# Side-chain swaps in a minibinder against a Pseudomonas DUF3077 domain-containing protein

Target sequence: MSKTPDPPVTAANIMATPYMPNAMFRVNPQTDTESLLANACESLASASVMLCDFAGMLEGPHRNTLLGIAQVVMLGELAVNQALEHVARLPSP

Starting binder: DKKELRRVIVRVLQALAQLFEILESIEDEEDKEILAKILDQIFDVMEELYEKLFGDDDSGDPDDEELAELIRKIKKKRAEVAAEEYGEDES

Computed backbone of the complex, before any changes:
């Protein structure tokens, strides 16, 4: 009777577990959130500018729709920026 | 504040699905590539925000259910576009 159990690895396992040293010893979860929000804010701002520029080059029926979508992206940037300001208040201990 | 951010993410994802429809109607290959890059940038940001900020939340919130459905729908459309590039098929 010799049986080796199943292999330990699946695609879901690989995707679900980032290789961090130990969640218990993370330095500051607020800092990770600040970085996430700051990066999102910059990316949304860049995307909205590119989308507005792209829509301005079009003269079809989709131009107004693209401009409307750019406004939605700008609202998303503003909401992310507001969340960033809440998280980035004076430092906690 | 969390509810407001969720609603904004939903609105952006809804607009993104509409962008994929526009992408299909564009004939100029250069314009298609530009729009596709913008779409990818927006989607990557929104998916990361969703997973990092709300991914561990439970389900049952109607806004969370709508978010998950929109993300799945957009991922499906991205996969369909990629399959077309590989000449998915012959009929």

All structures and binding outcomes here were computed rather than measured.

## Round 1: Leu35Ile

For the Leu35Ile variant, the predicted strength of binding shrank. Leu35, in the binder's second helix, had rested against target Phe54, whereas the variant could not be placed reliably on the target. The two side chains are equally large and hydrophobic, so shape probably mattered. The starting design remained the parent.

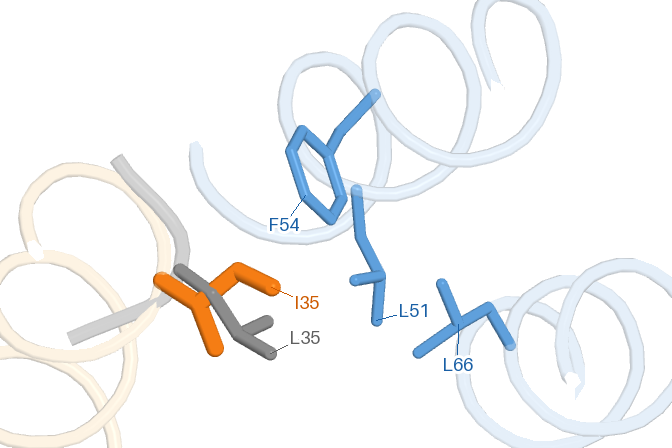
Leu35Ile overlaid on the parent's pose near target Leu51, Phe54 and Leu66, with the old side chain gray, the new one orange and target residues blue. Each close-up shows one of several predicted models, with close polar atoms joined by dashes; the text goes by what most predictions agree on, which may be fewer bonds.

## Round 2: Val45Thr and Ser59Gly

Val45Thr with Ser59Gly made predicted binding stronger, giving a new parent. In the second helix, Thr45 kept valine's contacts with target Ala40 and Leu44 and added packing and a hydrogen bond to target Ser43. Binder Gln41 also gained a hydrogen bond to that serine, while binder Asp1 lost one to target His86. Loop position 59 made no lasting contact either way. Threonine, a near copy of valine bearing a hydroxyl, was the likelier contributor, although neither swap was tested alone.

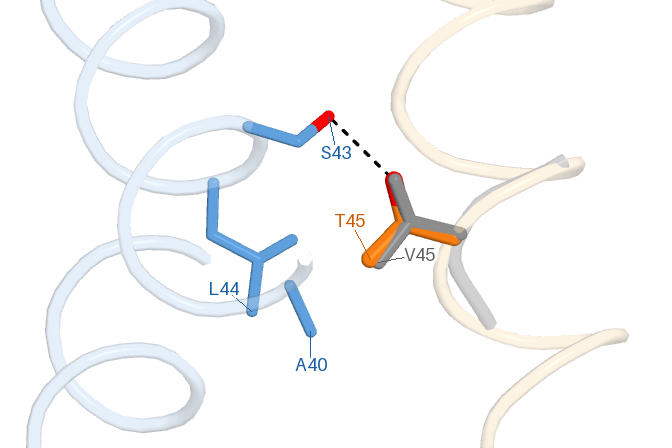
Val45Thr with target Ala40, Ser43 and Leu44.

## Round 3: Ala15Val and Ile38Lys

Edited by Ala15Val and Ile38Lys, the binder was expected to bind less strongly and was set aside. Ala15, in the first helix, had lain against target Ile69 and Val72, and Ile38, in the second, against target Met50 and Leu51. No dependable complex emerged. Charge on a hydrophobic patch, crowding at position 15, or both may have been responsible.

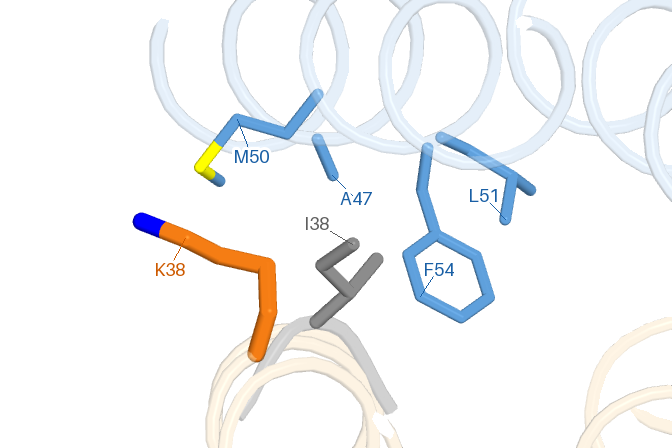
Ile38Lys overlaid on the parent's pose near target Ala47, Met50, Leu51 and Phe54.

## Round 4: Lys52Glu

Put simply, Lys52Glu made the binder stick less tightly in the prediction, and lysine was retained. Lys52, late in the second helix, had leaned on target Leu36; the variant's placement was uncertain. Glutamate offers a shorter aliphatic stem, and its charge might have been repelled by target Asp32, a helical turn from that leucine.

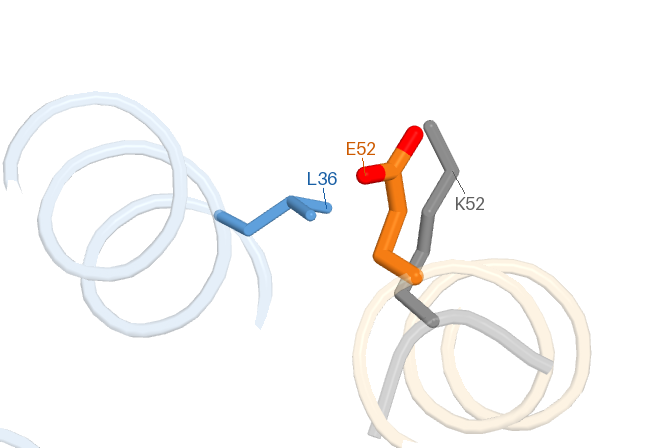
Lys52Glu with target Leu36.

## Round 5: Lys2Met

The modeled complex suggested that Lys2Met tightened binding, and the swap was carried forward. At the start of the first helix, lysine had no consistent target contact, whereas methionine grazed target Val87. A nonpolar side chain may have suited that neighbor, but so faint a contact explained little.

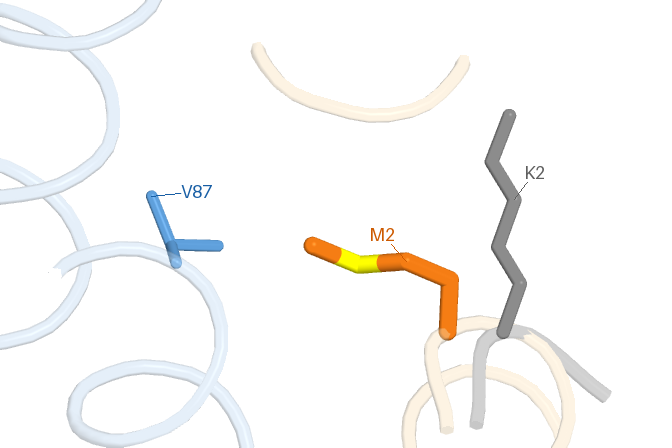
Lys2Met with target Val87.

## Round 6: Arg11Ala

Computed against the parent, Arg11Ala was negative for binding and was dropped. Both side chains only brushed target Val72 from the first helix, so the contacts did not account for the loss.

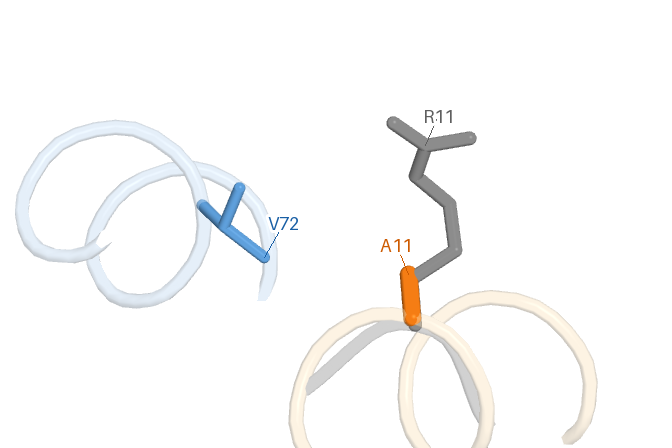
Arg11Ala with target Val72.

## Round 7: Ile26Leu

For the Ile26Leu variant, the predicted strength of binding grew, and it became the parent. Position 26, in the loop after the first helix, contacted target Phe54 before and after. Leucine may have fitted the ring or the loop's backbone more comfortably, though the contacts revealed no difference.

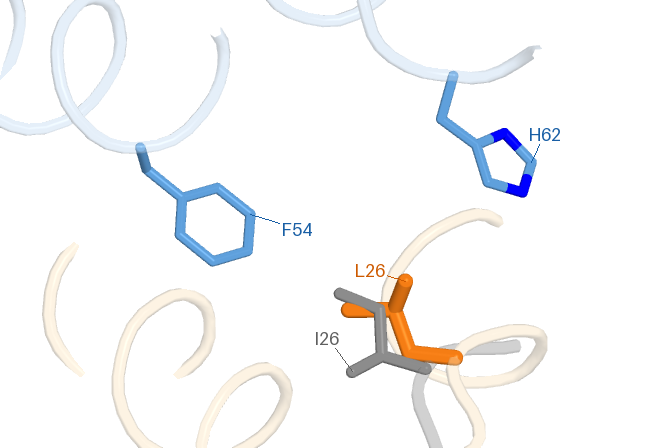
Ile26Leu with target Phe54 and His62.

## Round 8: Glu48Ala

Glu48Ala made predicted binding essentially no different, so the parent stood. Shortening this second-helix side chain left only a marginal contact with target Leu36, which binder Leu53 also released. Binder Lys52 meanwhile reached target Asp32 and Thr33, possibly compensating.

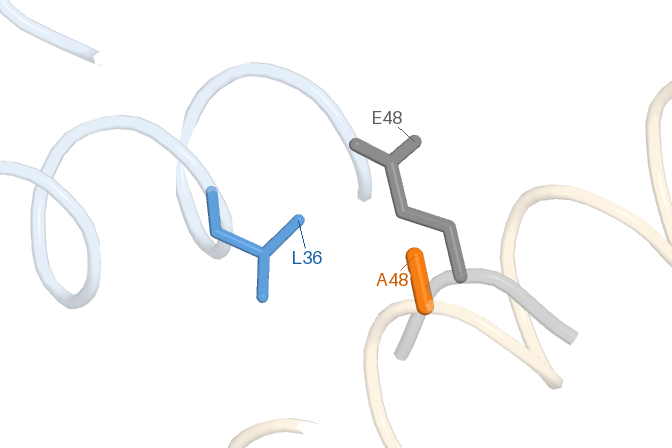
Glu48Ala with target Leu36.

## Round 9: Ala15Gly, Asp40Asn, Leu53Val and Gly87Ala

With Ala15Gly, Asp40Asn, Leu53Val and Gly87Ala, the binder was expected to bind far less strongly, and none was kept. Gly15 lost target Val72 and scarcely reached target Ile69, while Val53, at the end of the second helix, no longer met target Leu36. Binder positions 40 and 87 had no steady contacts in either form. Reduced packing and glycine's tendency to destabilize helices were plausible but unseparated causes.

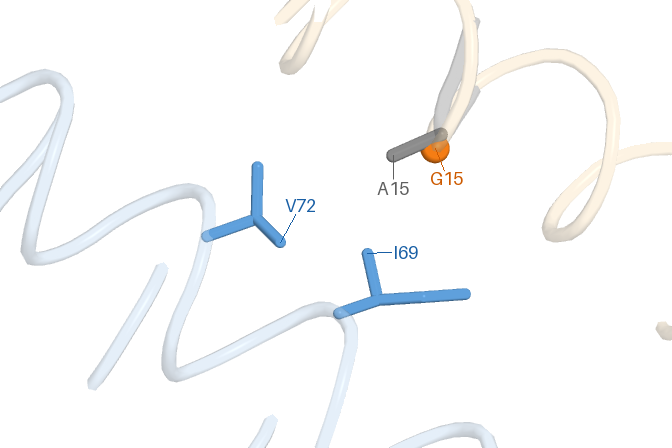
Ala15Gly with target Ile69 and Val72.

## Round 10: Leu35Met

Leu35Met was predicted to make the binder stick less tightly, so leucine stayed. Methionine kept the contact with target Phe54 and extended to target Leu51 and Leu66, yet the wider reach brought no benefit. Together with the isoleucine result, this suggested a preference for leucine's particular shape.

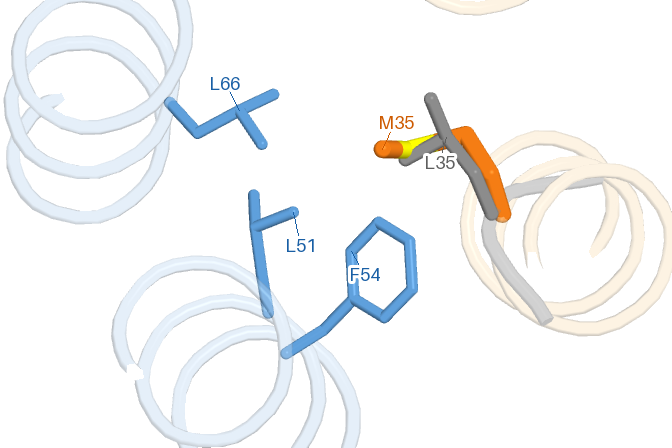
Leu35Met with target Leu51, Phe54 and Leu66.

## Round 11: Val12Met, Leu35Ile, Glu48Phe and Leu49Lys

Modeling suggested that Val12Met, Leu35Ile, Glu48Phe and Leu49Lys together loosened binding greatly, and the set was discarded. In the parent, Val12 had met target Val72, Leu35 target Phe54, and both Glu48 and Leu49 target Leu36, with Leu49 also touching target Ala40. The variant had no trustworthy pose. Leu35Ile had already been unfavorable alone, and lysine on a nonpolar surface may have compounded the loss.

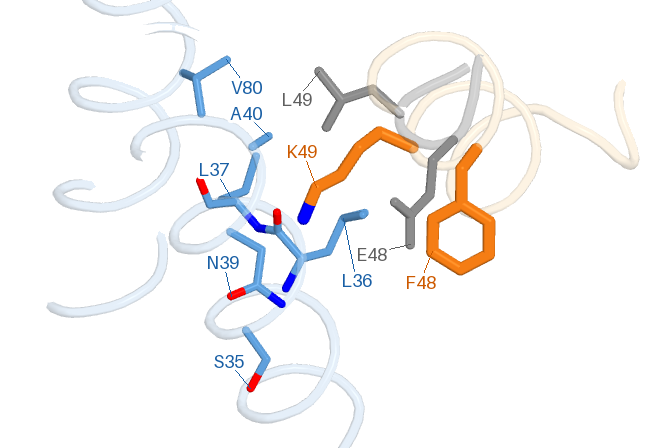
Leu49Lys and Glu48Phe overlaid on the parent's pose near target Leu36, Leu37, Ala40 and Val80.

## Round 12: Arg11Gln, Ser25Gly, Leu35Val and Leu53Ile

The computed outcome of Arg11Gln, Ser25Gly, Leu35Val and Leu53Ile was negative for binding, leaving the parent in place. Gln11 still skimmed target Val72 but lost arginine's faint contact with target Leu75. Gly25 gave up the hydrogen bond to target His62, Ile53 lost target Leu36, and Val35 stayed on target Phe54. No single swap could be blamed, although valine's result fitted the apparent preference for leucine at position 35.

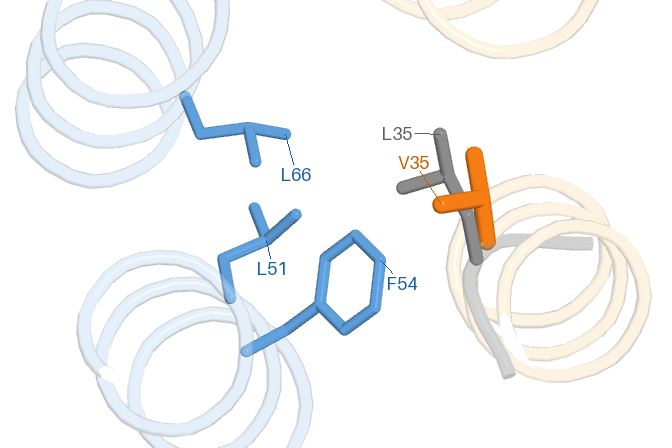
Leu35Val with target Leu51, Phe54 and Leu66.

## Round 13: Ala15Glu, Ile34Met, Ile38Val and Gln41Val

For the variant combining Ala15Glu, Ile34Met, Ile38Val and Gln41Val, predicted binding weakened, and it was not pursued. Glu15 and Met34 kept their predecessors' partners, and Val38 added target Ala47. Val41, midway along the second helix, touched target Ser43 but could not replace glutamine's hydrogen bonds to it and to target Ser46. Binder Thr45 lost its hydrogen bond too. This dismantled polar network, or the charge beside target Ile69 and Val72, may have explained the decline.

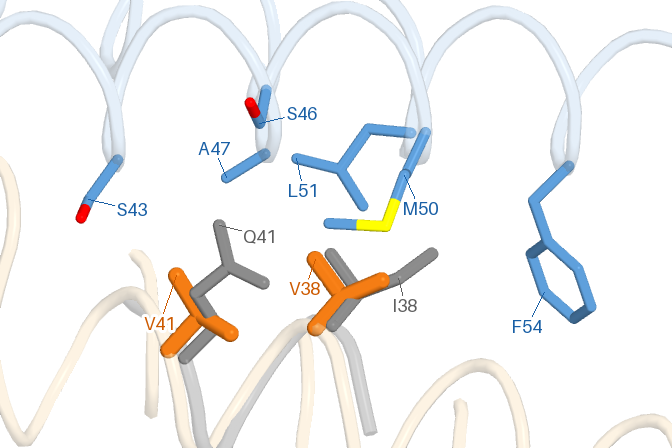
Ile38Val and Gln41Val with target Ser43, Ser46, Ala47, Met50 and Leu51.

## Round 14: Asp31His, Leu35Asn, Met46Lys and Glu48Gln

Asp31His, Leu35Asn, Met46Lys and Glu48Gln made predicted binding much weaker and were all abandoned. Along the second helix, Asp31 and Leu35 had contacted target Phe54, Met46 target Leu44, and Glu48 target Leu36. The variant could not be docked with confidence. Replacing two hydrophobic contacts with an amide and a charge was a likely, though unisolated, cause.

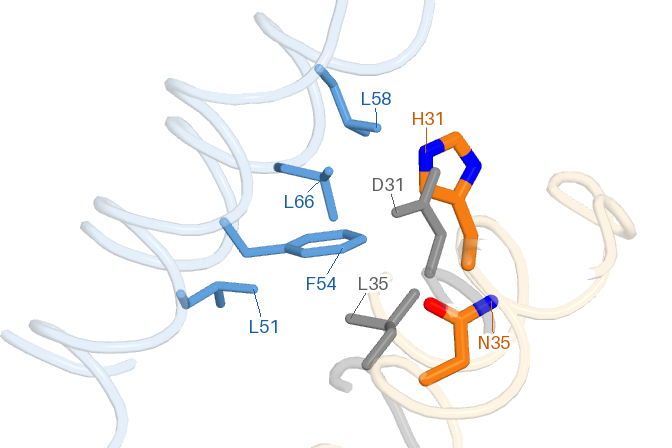
Asp31His and Leu35Asn overlaid on the parent's pose near target Leu51, Phe54, Leu58 and Leu66.

## Round 15: Val10Ile, Ala15Ser, Gln18Glu and Leu49Val

Edited by Val10Ile, Ala15Ser, Gln18Glu and Leu49Val, the binder was expected to bind more strongly, and all four entered the parent. Position 49 shifted from target Leu36 and Ala40 to target Leu37 and Val80. Ser15 kept target Ile69 but not Val72, position 18 still grazed target Thr65 and Ile69, and position 10 stayed off the interface.

Elsewhere, binder Lys52 gained target Thr33, binder Glu48 and Leu53 left target Leu36, and binder Val8 left target Gly76. The smaller valine may have let the second helix settle differently, but the gain belonged to the set as a whole.

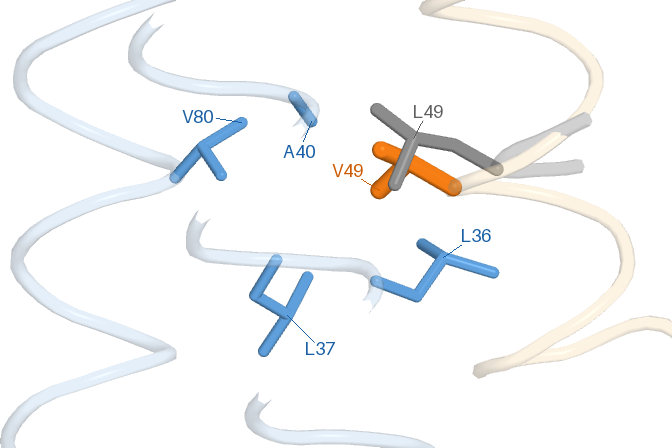
Leu49Val with target Leu36, Leu37, Ala40 and Val80.

## Round 16: Asp1Glu, Ser25Asn, Asp31Thr and Ile42Gly

Asp1Glu, Ser25Asn, Asp31Thr and Ile42Gly were predicted to make the binder stick far less tightly, and the parent was unchanged. Its Asp1 and Ser25 had hydrogen-bonded to target His86 and His62, respectively, Asp31 had lain against target Phe54, and Ile42 against target Ala47 and Val73. No credible pose was obtained. Glycine at position 42 may have both opened a cavity and weakened the second helix, though the other swaps could have contributed.

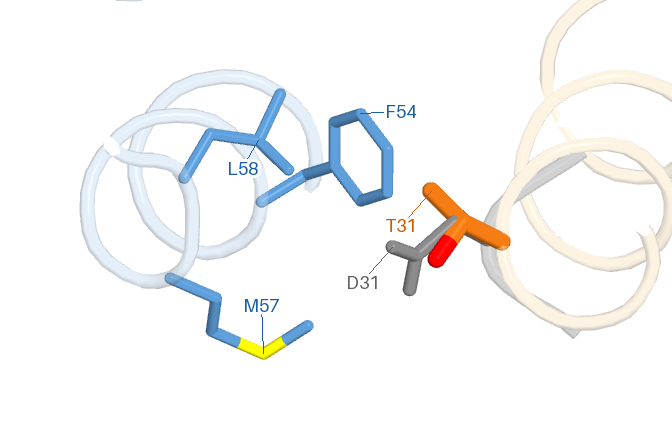
Asp31Thr overlaid on the parent's pose near target Phe54, Met57 and Leu58.

## Round 17: Ser25Ala

The modeled complex suggested that Ser25Ala left binding about unchanged, and serine was retained. At the end of the first helix, alanine traded the hydrogen bond to target His62 for a glancing contact, implying that this bond contributed little.

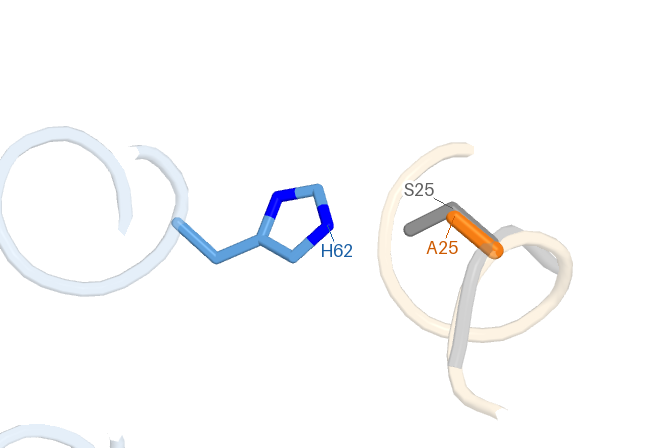
Ser25Ala with target His62.

## The final design

The best design came from round 15 and carried Lys2Met, Val10Ile, Ala15Ser, Gln18Glu, Ile26Leu, Val45Thr, Leu49Val and Ser59Gly. It was predicted to bind far better than the starting binder, with a confidently modeled interface.

Final binder: DMKELRRVIIRVLQSLAELFEILESLEDEEDKEILAKILDQIFDTMEEVYEKLFGDDDGGDPDDEELAELIRKIKKKRAEVAAEEYGEDES

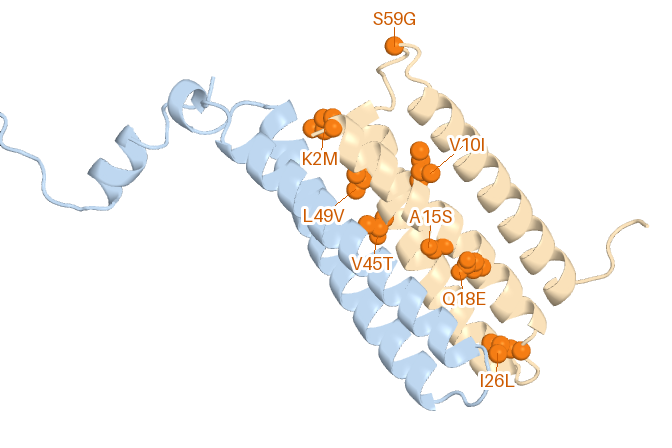
The final complex, with the target pale blue, the binder pale orange and side chains differing from the start as orange spheres.

## What the target wanted from a binder

The predictions favored a largely hydrophobic face built from two helices. On the first, binder Leu5, Val8, Val12, Leu19 and Ile22 lined the target stretch from His62 to Val80, and position 15 was small, alanine or serine, in every parent. On the second, binder Ile38, Ile42, Met46 and Val49 covered target Met50, Leu51, Ala47, Val73, Leu44, Leu37 and Val80. Target Phe54 gathered binder positions 26, 31, 34 and 35, with leucine preferred at both 26 and 35.

Polar side chains were favored where they had partners, notably binder Gln41 and Thr45 at target Ser43 and Ser46. Binder Lys52, beside target Asp32, outperformed glutamate, and binder Arg11 outperformed alanine for unclear reasons. Binder positions 25 and 48 tolerated alanine.

The predictions argued against replacing binder Leu35, even conservatively. With less certainty, because these swaps came in groups, they also disfavored lysine at binder positions 38, 46 and 49, glycine at 15 and 42, and removal of the hydrogen-bonding side chain at 41.